# Editing a minibinder against a clostridial HEPN domain protein

Target, a Cthe-2314-like HEPN domain-containing protein from Clostridia: MWLDRNELVSLDLKLTSDYGDIIPKIQIGYDLFNLIEHNTSIDTETKINLKEKAVICHQKIKMMLFAEKCAIENLNEFEVSQNMEMPCLFGDDETTLLYHTESTILFARNALDVVATIFHCIAFHERNDSFNKFTKKILKDENDKFIYLKSYLCEIDKLDTHAFRLLCGSERGRSLRDQIVHQTNIKLEYDEYKEGSNKEKLFIVLYKGEIVICYREFMRNFVMEVVEMISSISQKFILDELENQL

Starting design, a 73-residue minibinder: MYITKEQGEKILEIMKEYHKENPDLTREEFVAIFSAKLDNGDFGDDEFDAITGGNFTREELMLIVDVLYNKIN

Here is the predicted structure of the unmutated complex.
């Protein structure tokens, strides 16, 4: 689907309205642009390349948020347009929902890989296109060069349902991205027996059934955690640079 | 959030003066009080006022000041 300029502006305004509390974090591409521009250790040609990456990161964040919005709208339309007597989501409606769900996860990982390319280049003066490789190198740092960033990554790595763990993988389970790309679909379950004031009947299943989360809650938290993670990595990187330069 | 080395040096300079005037403050008290004064523009320095003029939340200033506190001596 190709959007013209007026559709792109309308989408950007709508996303800004829907995510108003995270508007500063959605501007992460502009913050990355400033960090790159004022860096004194990389040459002009490298700055031009990294600024292009910053624009791509911003675009991937928007794509992630749009895919999440489409997933929620698809679920809402399904629930409103038909009686609630449908016992499962198999078929055309499930396929469309899975498409938007998996797109959200893939665009999230793409944004993180771009962030890693930028920071890995600035921090280590080497090419890297993997968020996993970047974060592992930070977590293994023993020279106290990344105290604040390492501390942050350690904290979120303890949280089994945080986007960091879900996108990077762990001993508990393969990453959601690896599942989508290589082996299996993301597992959604419809619980027709759910009763009470909470009428949510669609769930995402993590870790082979060990964790089951309301779909709408999962998707909202997931995209928010990705945006917050990109912003926090940028912040902690700047604090580490400030500590090391003074 | 973005802060230059030069901005950090200016903040640290004023922090050292404030520390001399207020030696009994704990680290946590210093960080909270100094960051609040910086946010409010209470130091009367045009370069400080430009730094604090809506560029940072108070929480961001507290992070910056806490990092710079490691260098106060």
């Amino acid at each position: 689907m190709w959007l013209d300029r007026n559709e792109l502006v309308s989408l950007d305004l709508k996303l800004t309205s829907d995510y108003g509390d995270i508007i500063p974090k959605i501007q992460i591409g502009y913050d990355l642009f400033n960090l790159i521009e004022h860096n004194t250790s990389i040459d002009t040609e490298t700055k031009i390349n990294l600024k292009e990456k910053a624009v791509i990161c911003h675009q991937k964040i928007k794509m992630m948020l749009f895919a999440e919005k489409c997933a929620i709208e698809n679920l809402n339309e399904f629930e409103v347009s038909q009686n609630m007597e449908m016992p499962c989501l198999f078929g055309d409606d499930e396929t469309t929902l899975l498409y938007h769900t998996e797109s959200t996860i893939l665009f999230a990982r793409n944004a993180l890989d771009v962030v890693a390319t930028i920071f890995h280049c600035i921090a280590f003066h080497e090419r890297n296109d993997s968020f996993n490789k970047f974060t592992k190198k930070i977590l293994k740092d023993e020279n106290d060069k990344f105290i604040y960033l390492k501390s942050y990554l350690c904290e979120i790595d303890k949280l089994d349902t945080h986007a960091f763990r879900l996108l990077c993988g762990s001993e508990r389970g393969r990453s959601l991205r690896d599942q989508i790309v290589h082996q299996t679909n993301i597992k959604l379950e419809y619980d027709e027996y759910k009763e009470g004031s909470n009428k949510e009947k669609l769930f995402i299943v993590l870790y082979k059934g060990e964790i089951v989360i309301c779909y709408r809650e999962f998707m909202r938290n997931f995209v928010m955690e990705v945006v917050e993670m990109i912003s926090s990595i940028s912040q902690k990187f700047i604090l580490d640079e400030l500590e090391n330069q003074l | 959030m973005y802060i230059t080395k030069e901005q950090g040096e200016k903040i640290l300079e004023i922090m050292k003066e404030y520390h001399k005037e207020n030696p009994d403050l704990t680290r946590e008290e210093f960080v909270a009080i100094f960051s609040a004064k910086l946010d409010n523009g209470d130091f009367g320095d045009d370069e400080f006022d430009a730094i604090t003029g809506g560029n940072f939340t108070r929480e961001e200033l507290m992070l910056i000041v806490d990092v710079l506190y490691n260098k106060i001596n």

The site is largely helical. The target's C-terminal helix and tail present Ile238, Leu239, Leu242 and Leu246 among the polar Gln235, Glu243 and Gln245, with Tyr148, Leu35 and His38 extending the surface. The binder meets it with its N-terminal loop and its first and fourth helices. All structures and outcomes here are computed, and none was measured experimentally.

## Step 1: Y2W + K5G + I64F

This combination is predicted to destabilize the complex. Binder Tyr2 starts against target Leu35 and His38, and Lys5 against Gln245 and Leu246, while Ile64 only grazes Leu239 and Leu242. The variant has no reliable placement, so crowding by the larger rings and helix loosening by glycine remain guesses.

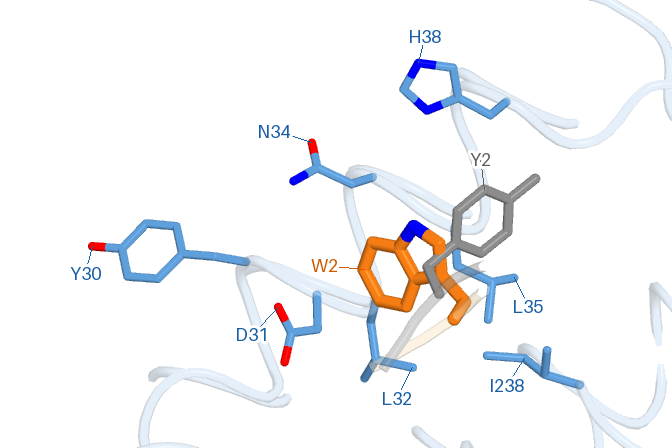
Y2W near target Leu35, His38 and Ile238, with the old side chain gray, the new one orange and target residues blue. Each close-up shows one of several predicted models, with close polar atoms joined by dashes; only those that persist from model to model count as bonds in the text.

## Step 2: G8K + L68D + K71R

The modelled interface deteriorates. Binder Gly8 lies near target Leu242 and Leu246, Leu68 rests on Leu242, and Lys71 forms a salt bridge with Glu243. Placing charges beside leucines is plausibly costly, but without a trustworthy model of the variant I cannot single out an edit.

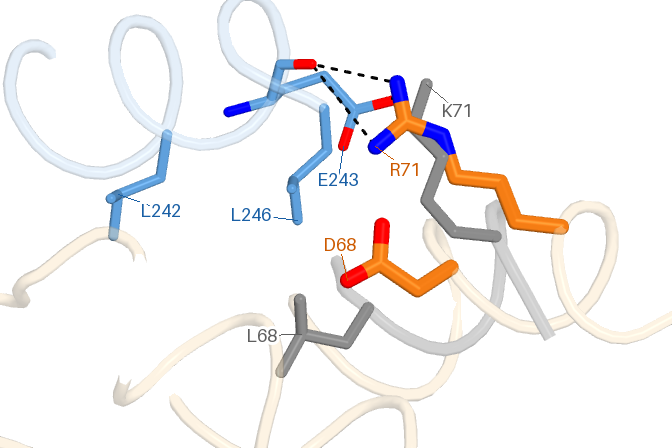
K71R and L68D with target Leu242, Glu243 and Leu246.

## Step 3: Y2W + K5A + E60K

The prediction is a less stable complex, with no dependable docking. Besides changing binder positions 2 and 5, this reverses a charge that only brushes target Gln235. Tryptophan at position 2 is shared with step 1, which makes it suspect, though it never appears alone.

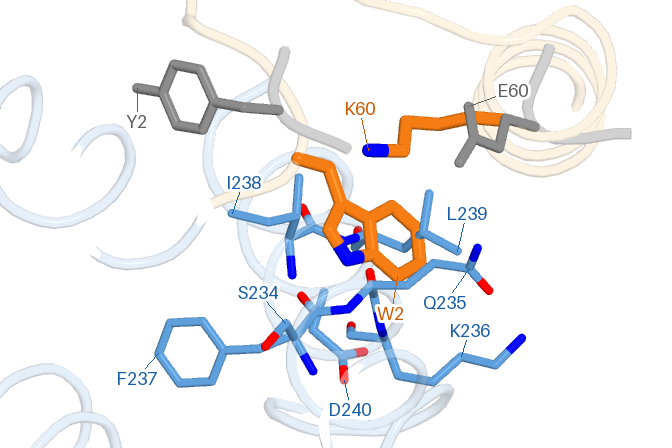
Y2W and E60K, overlaid on the earlier design's pose, with target Gln235, Ile238 and Leu239.

## Step 4: E60K + I64F + V67G

Here the modelled interface deteriorates, and the binder's position becomes uncertain. Its Val67 normally sits among target Tyr148, Leu239, Leu242 and Glu243. Glycine would empty that space and could loosen the fourth helix, although the other two edits may contribute.

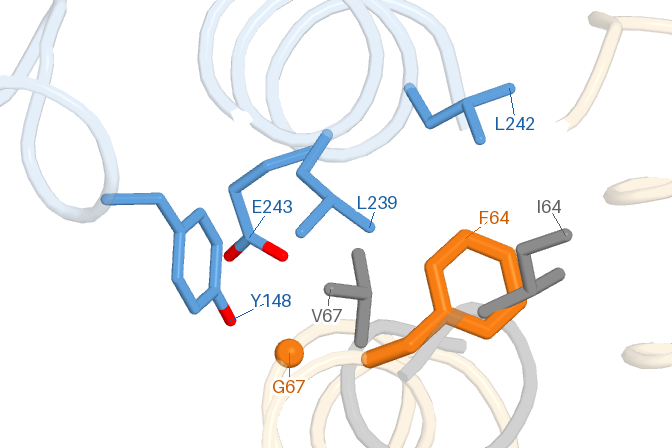
V67G and I64F with target Tyr148, Leu239, Leu242 and Glu243.

## Step 5: K5P

Predicted stability is essentially unchanged, and the edit is not kept. Binder Lys5 lies against target Gln245 and Leu246, which proline hardly reaches. That packing seems dispensable, and proline is probably tolerated because it falls at the start of a helix.

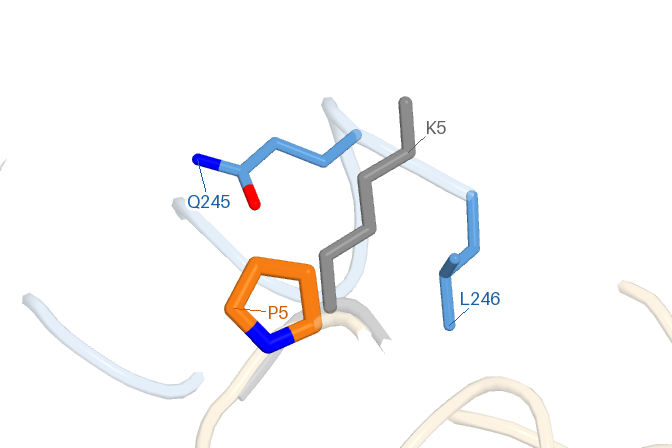
K5P with target Gln245 and Leu246.

## Step 6: E9Q + I64F + V67L

These edits are predicted to destabilize the complex, and yield no credible pose. Binder Glu9 originally contacts target Leu246. The other two edits enlarge neighbouring side chains facing Leu239 and Leu242, so overpacking is possible. I64F has accompanied a loss each time, but always with other edits.

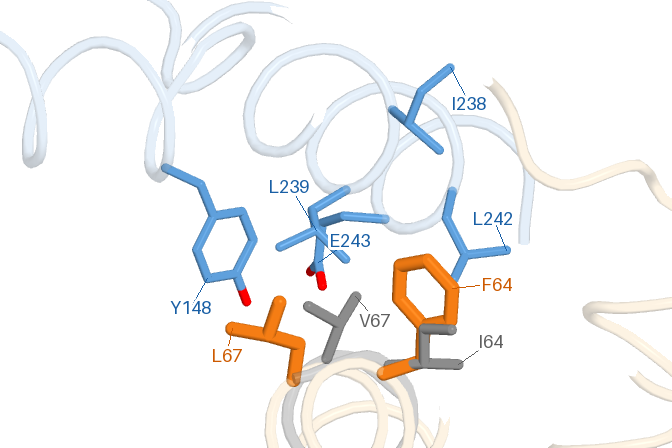
V67L and I64F, overlaid on the earlier design's pose, with target Tyr148, Leu239 and Leu242.

## Step 7: Y2F

The modelled interface improves, making this the best design so far. Binder Phe2 keeps the tyrosine's contacts with target Leu35 and His38 and adds Asn34 and Ile238, while the adjacent Ile3 now reaches Leu242. I infer that without its hydroxyl the ring settles more easily into this partly hydrophobic site.

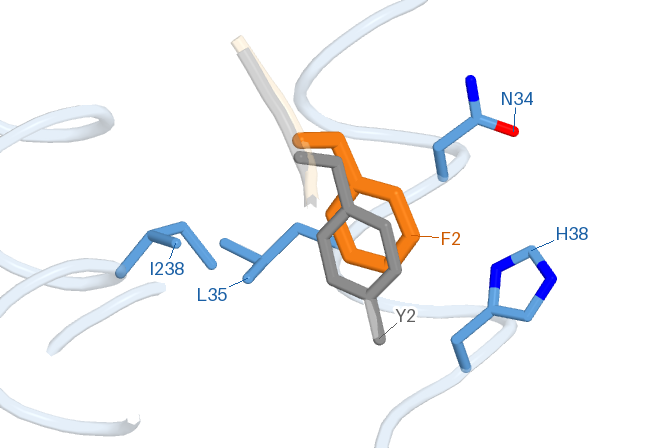
Y2F with target Asn34, Leu35, His38 and Ile238.

## Step 8: V67A

Alanine here is predicted to destabilize the complex. Binder Val67 touches target Tyr148, Leu239 and Glu243, whereas Ala67 retains only Tyr148. Binder Lys5 also leaves Gln245. Valine's two methyl groups appear to fill space that alanine cannot.

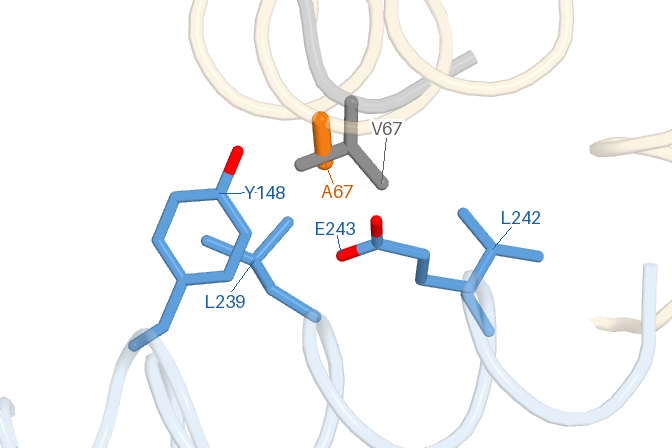
V67A with target Tyr148, Leu239 and Glu243.

## Step 9: M1V + K5F + E9M

The modelled interface deteriorates sharply. Binder Met1 had stretched across target Gln235, Ile238 and Leu239, a span the shorter valine may not cover. The other edits put hydrophobic groups near the target's C-terminus. With no reliable structure, their shares cannot be separated.

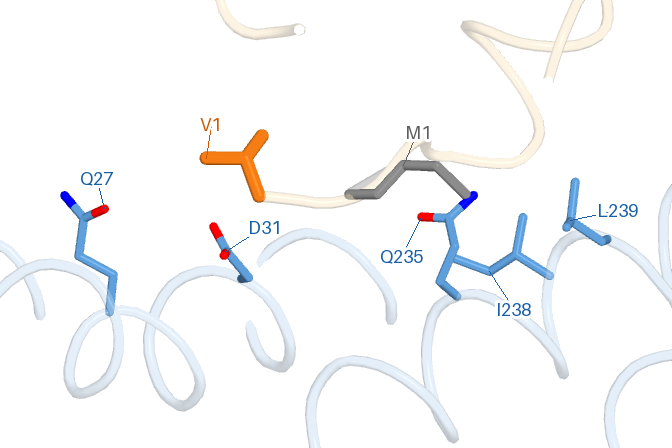
M1V with target Gln235, Ile238 and Leu239.

## Step 10: E9Q + E13D + N55V

This set is predicted to stabilize the complex, and all three edits carry forward. Binder Gln9 contacts target Leu246 just as glutamate did, and positions 13 and 55 make no persistent contact before or after. The contacts do not explain the gain. Removing a negative charge near the target's terminal carboxylate might help.

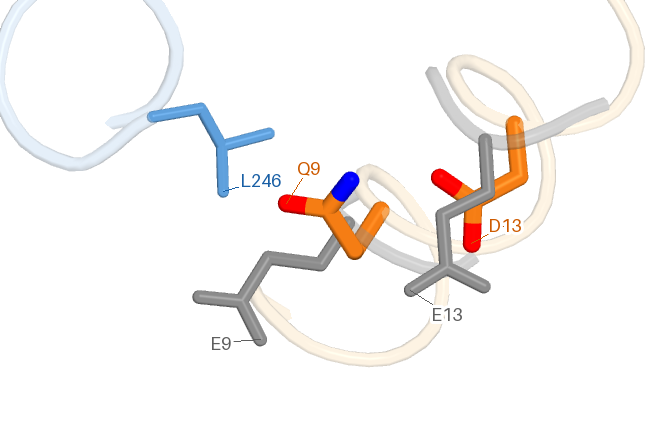
E9Q and E13D with target Leu246.

## Step 11: M1N + I3W + L63Q

A large loss of stability is predicted, and the binder cannot be placed with confidence. Its Met1 and Leu63 had covered target Leu239, and its Ile3 had covered Leu242. Two polar replacements and a bulky indole probably suit this leucine patch poorly.

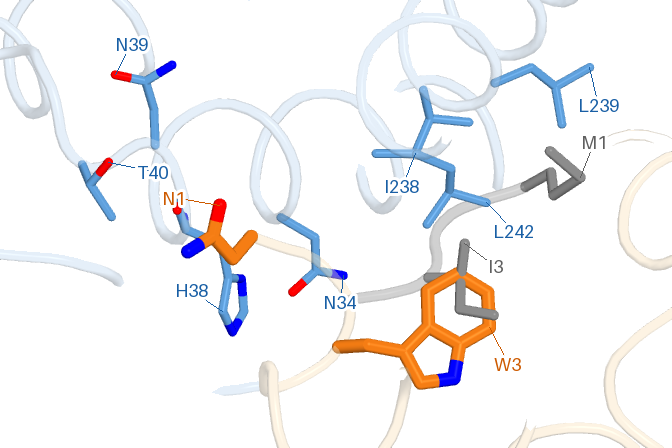
M1N and I3W, overlaid on the earlier design's pose, with target His38, Ile238, Leu239 and Leu242.

## Step 12: K5P + V67A + I72A

The modelled interface deteriorates markedly. Binder Ala67 touches target Tyr148 and Leu239 and makes a backbone hydrogen bond to Tyr148, but loses Glu243. Pro5 makes only glancing contact, and position 72 stays off the interface.

Elsewhere, binder Asn70 loses its hydrogen bonds to Tyr148 and Glu243, and Gln9 leaves Leu246. New contacts from binder Leu12 and Lys71 to Leu246, and Leu68 to Leu242, apparently do not compensate. Step 8 makes V67A a likely contributor.

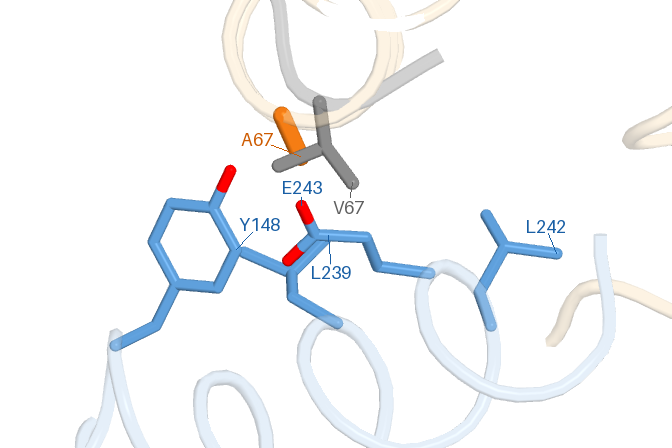
V67A with target Tyr148, Leu239 and Glu243.

## Step 13: K5P + Q7N + F56R

The modelled interface improves, and this becomes the best design so far. Binder Phe56 had no lasting target contact. Arg56 forms a salt bridge with target Asp31, lies against Gln27 and makes a backbone-to-backbone hydrogen bond with Leu3. Binder Thr57 also gains target Leu3, Met1 gains Ile238, and Ile64 gains Leu242.

Pro5 only skims the target and Asn7 stays clear of it, so arginine is the likeliest source of the gain, although it is not tested alone.

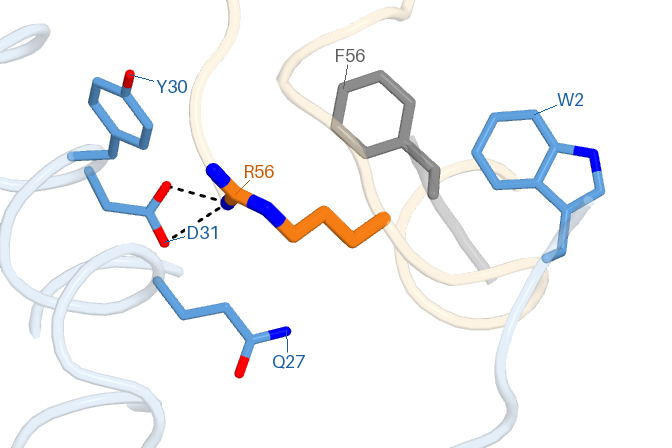
F56R, with the old binder overlaid on the new pose, near target Trp2, Gln27 and Asp31.

## Step 14: F2Y + Q9Y + R56F

Together these are predicted to destabilize the complex severely, leaving no convincing pose. They restore the hydroxyl at binder position 2, remove the arginine that pairs with target Asp31, and put a large ring beside Leu246. The two reversions fit steps 7 and 13, but the effect of Tyr9 is unknown.

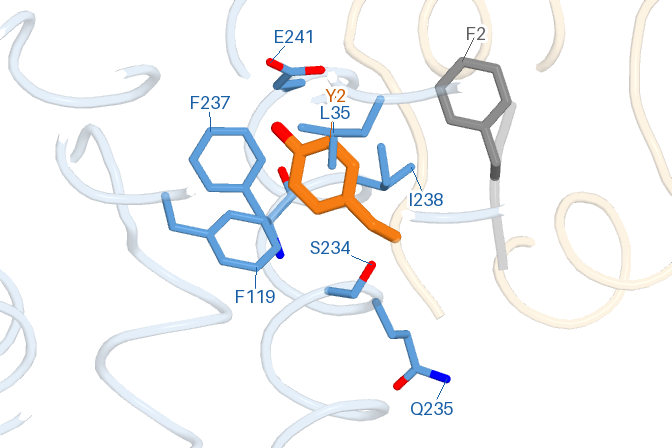
F2Y, overlaid on the earlier design's pose, with target Leu35, Gln235 and Ile238.

## Step 15: F2Y + K20A + R58E

The predicted complex is much less stable. Binder Tyr2 keeps the phenylalanine's packing partners and adds a backbone hydrogen bond to target Asp31, while position 20 remains out of contact. Glu58, however, gives up the arginine's packing on target Trp2.

Binder Arg56 also loses its salt bridge, Thr57 leaves target Leu3, and Thr4 leaves His38, despite new contacts from Gly53 to target Arg5 and Leu68 to Leu242. The charge reversal may unsettle the neighbouring loop, though the hydroxyl could share the blame.

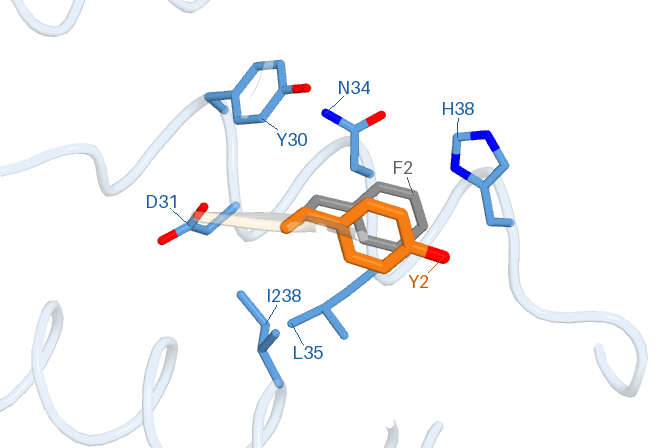
F2Y with target Asp31, Asn34, Leu35, His38 and Ile238.

## Step 16: T57F

With this single edit the modelled interface deteriorates greatly. Binder Thr57 nestles against target Leu3 and Leu8, but phenylalanine makes no stable contact, and the adjacent Arg56 loses both Gln27 and the Asp31 salt bridge. The ring seems too large, and threonine may also help shape the loop by capping the fourth helix.

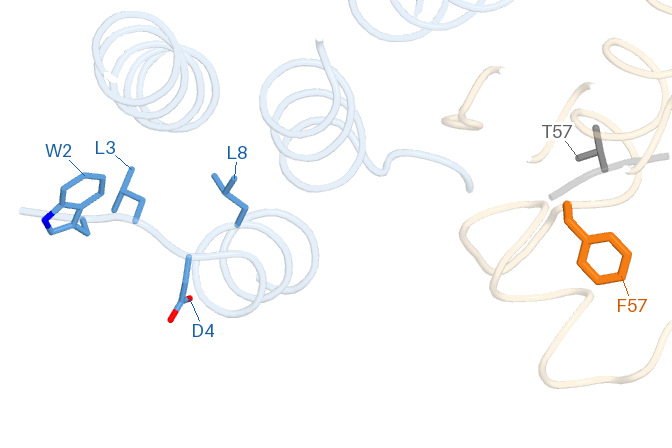
T57F with target Trp2, Leu3 and Leu8.

## Step 17: F2Q

Glutamine is predicted to destabilize the complex substantially. Where binder Phe2 packs against target Asn34, Leu35, His38 and Ile238, Gln2 merely brushes Asp31 and Asn34. Binder Met1 loses its backbone hydrogen bond to Asp31, and Thr57 loses target Leu3. A flexible amide apparently cannot replace the ring that seats this end of the binder.

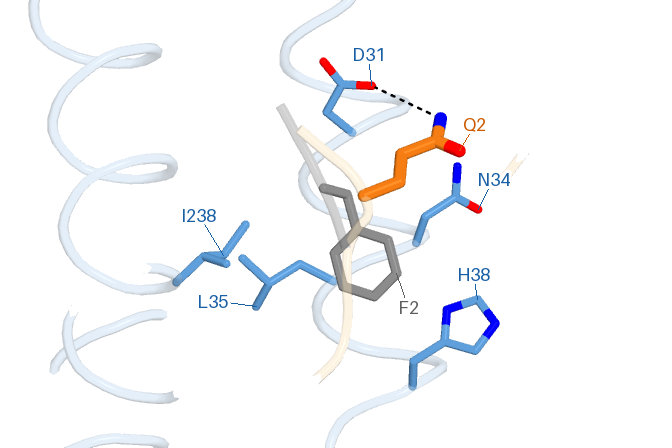
F2Q with target Asp31, Asn34, Leu35, His38 and Ile238.

## Step 18: F2T + P5S + L68A

The modelled interface deteriorates steeply, and no well-defined pose emerges. Binder Pro5 and Leu68 had only marginal contact around target Leu242 and Leu246. Given step 17, losing the Phe2 ring is the most plausible cause, though the edits are not separated.

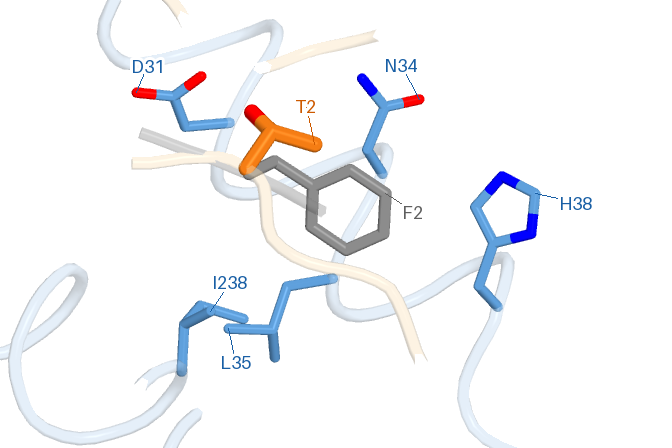
F2T, overlaid on the earlier design's pose, with target Asn34, Leu35, His38 and Ile238.

## The best design and what the target wants

The best design overall comes from step 13: MFITPENGQKILDIMKEYHKENPDLTREEFVAIFSAKLDNGDFGDDEFDAITGGVRTREELMLIVDVLYNKIN

It carries Y2F + K5P + Q7N + E9Q + E13D + N55V + F56R. Its interface is confidently modelled, and the complex is predicted to be far more stable than the starting one.

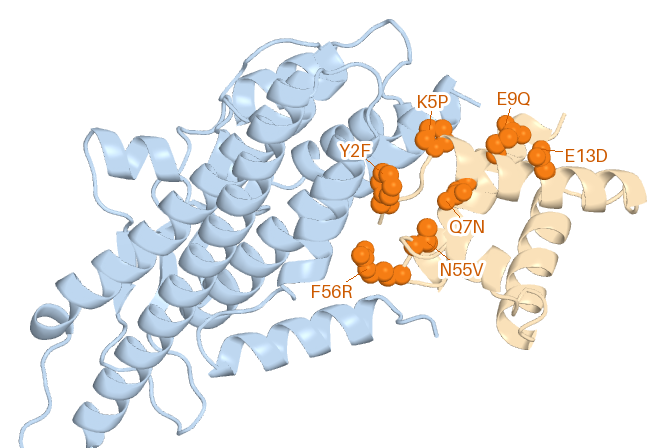
The final complex, with the target pale blue, the binder pale orange and side chains that differ from the start as orange spheres.

The predictions favor a hydrophobic N-terminus on the binder. Phenylalanine at position 2, against target Leu35, His38 and Ile238, has the firmest support, outdoing both tyrosine and glutamine in single edits. Met1 and Ile3 flank it, covering target Ile238, Leu239 and Leu242.

Along the binder's fourth helix, they favor medium-sized aliphatic side chains: Leu63 on target Leu239, Ile64 on Leu242, and valine over alanine at position 67. Binder Asn70 and Lys71 supply hydrogen bonds to target Glu243, with Asn70 also reaching Tyr148.

At the target's N-terminal end, the favored arrangement has binder Arg56 paired with Asp31, a compact Thr57 against Leu3 and Leu8, and Val55, Arg58 and Leu61 on Trp2. Binder position 5 appears more forgiving, accepting lysine or proline.

The clearest things to avoid in these models are a polar replacement for binder Phe2, a bulky ring at 57 and a smaller side chain at 67. Tryptophan at 2, phenylalanine at 64, acid at 58 and polar groups against the target's leucine patch also look unfavorable, though that evidence comes only from combined edits.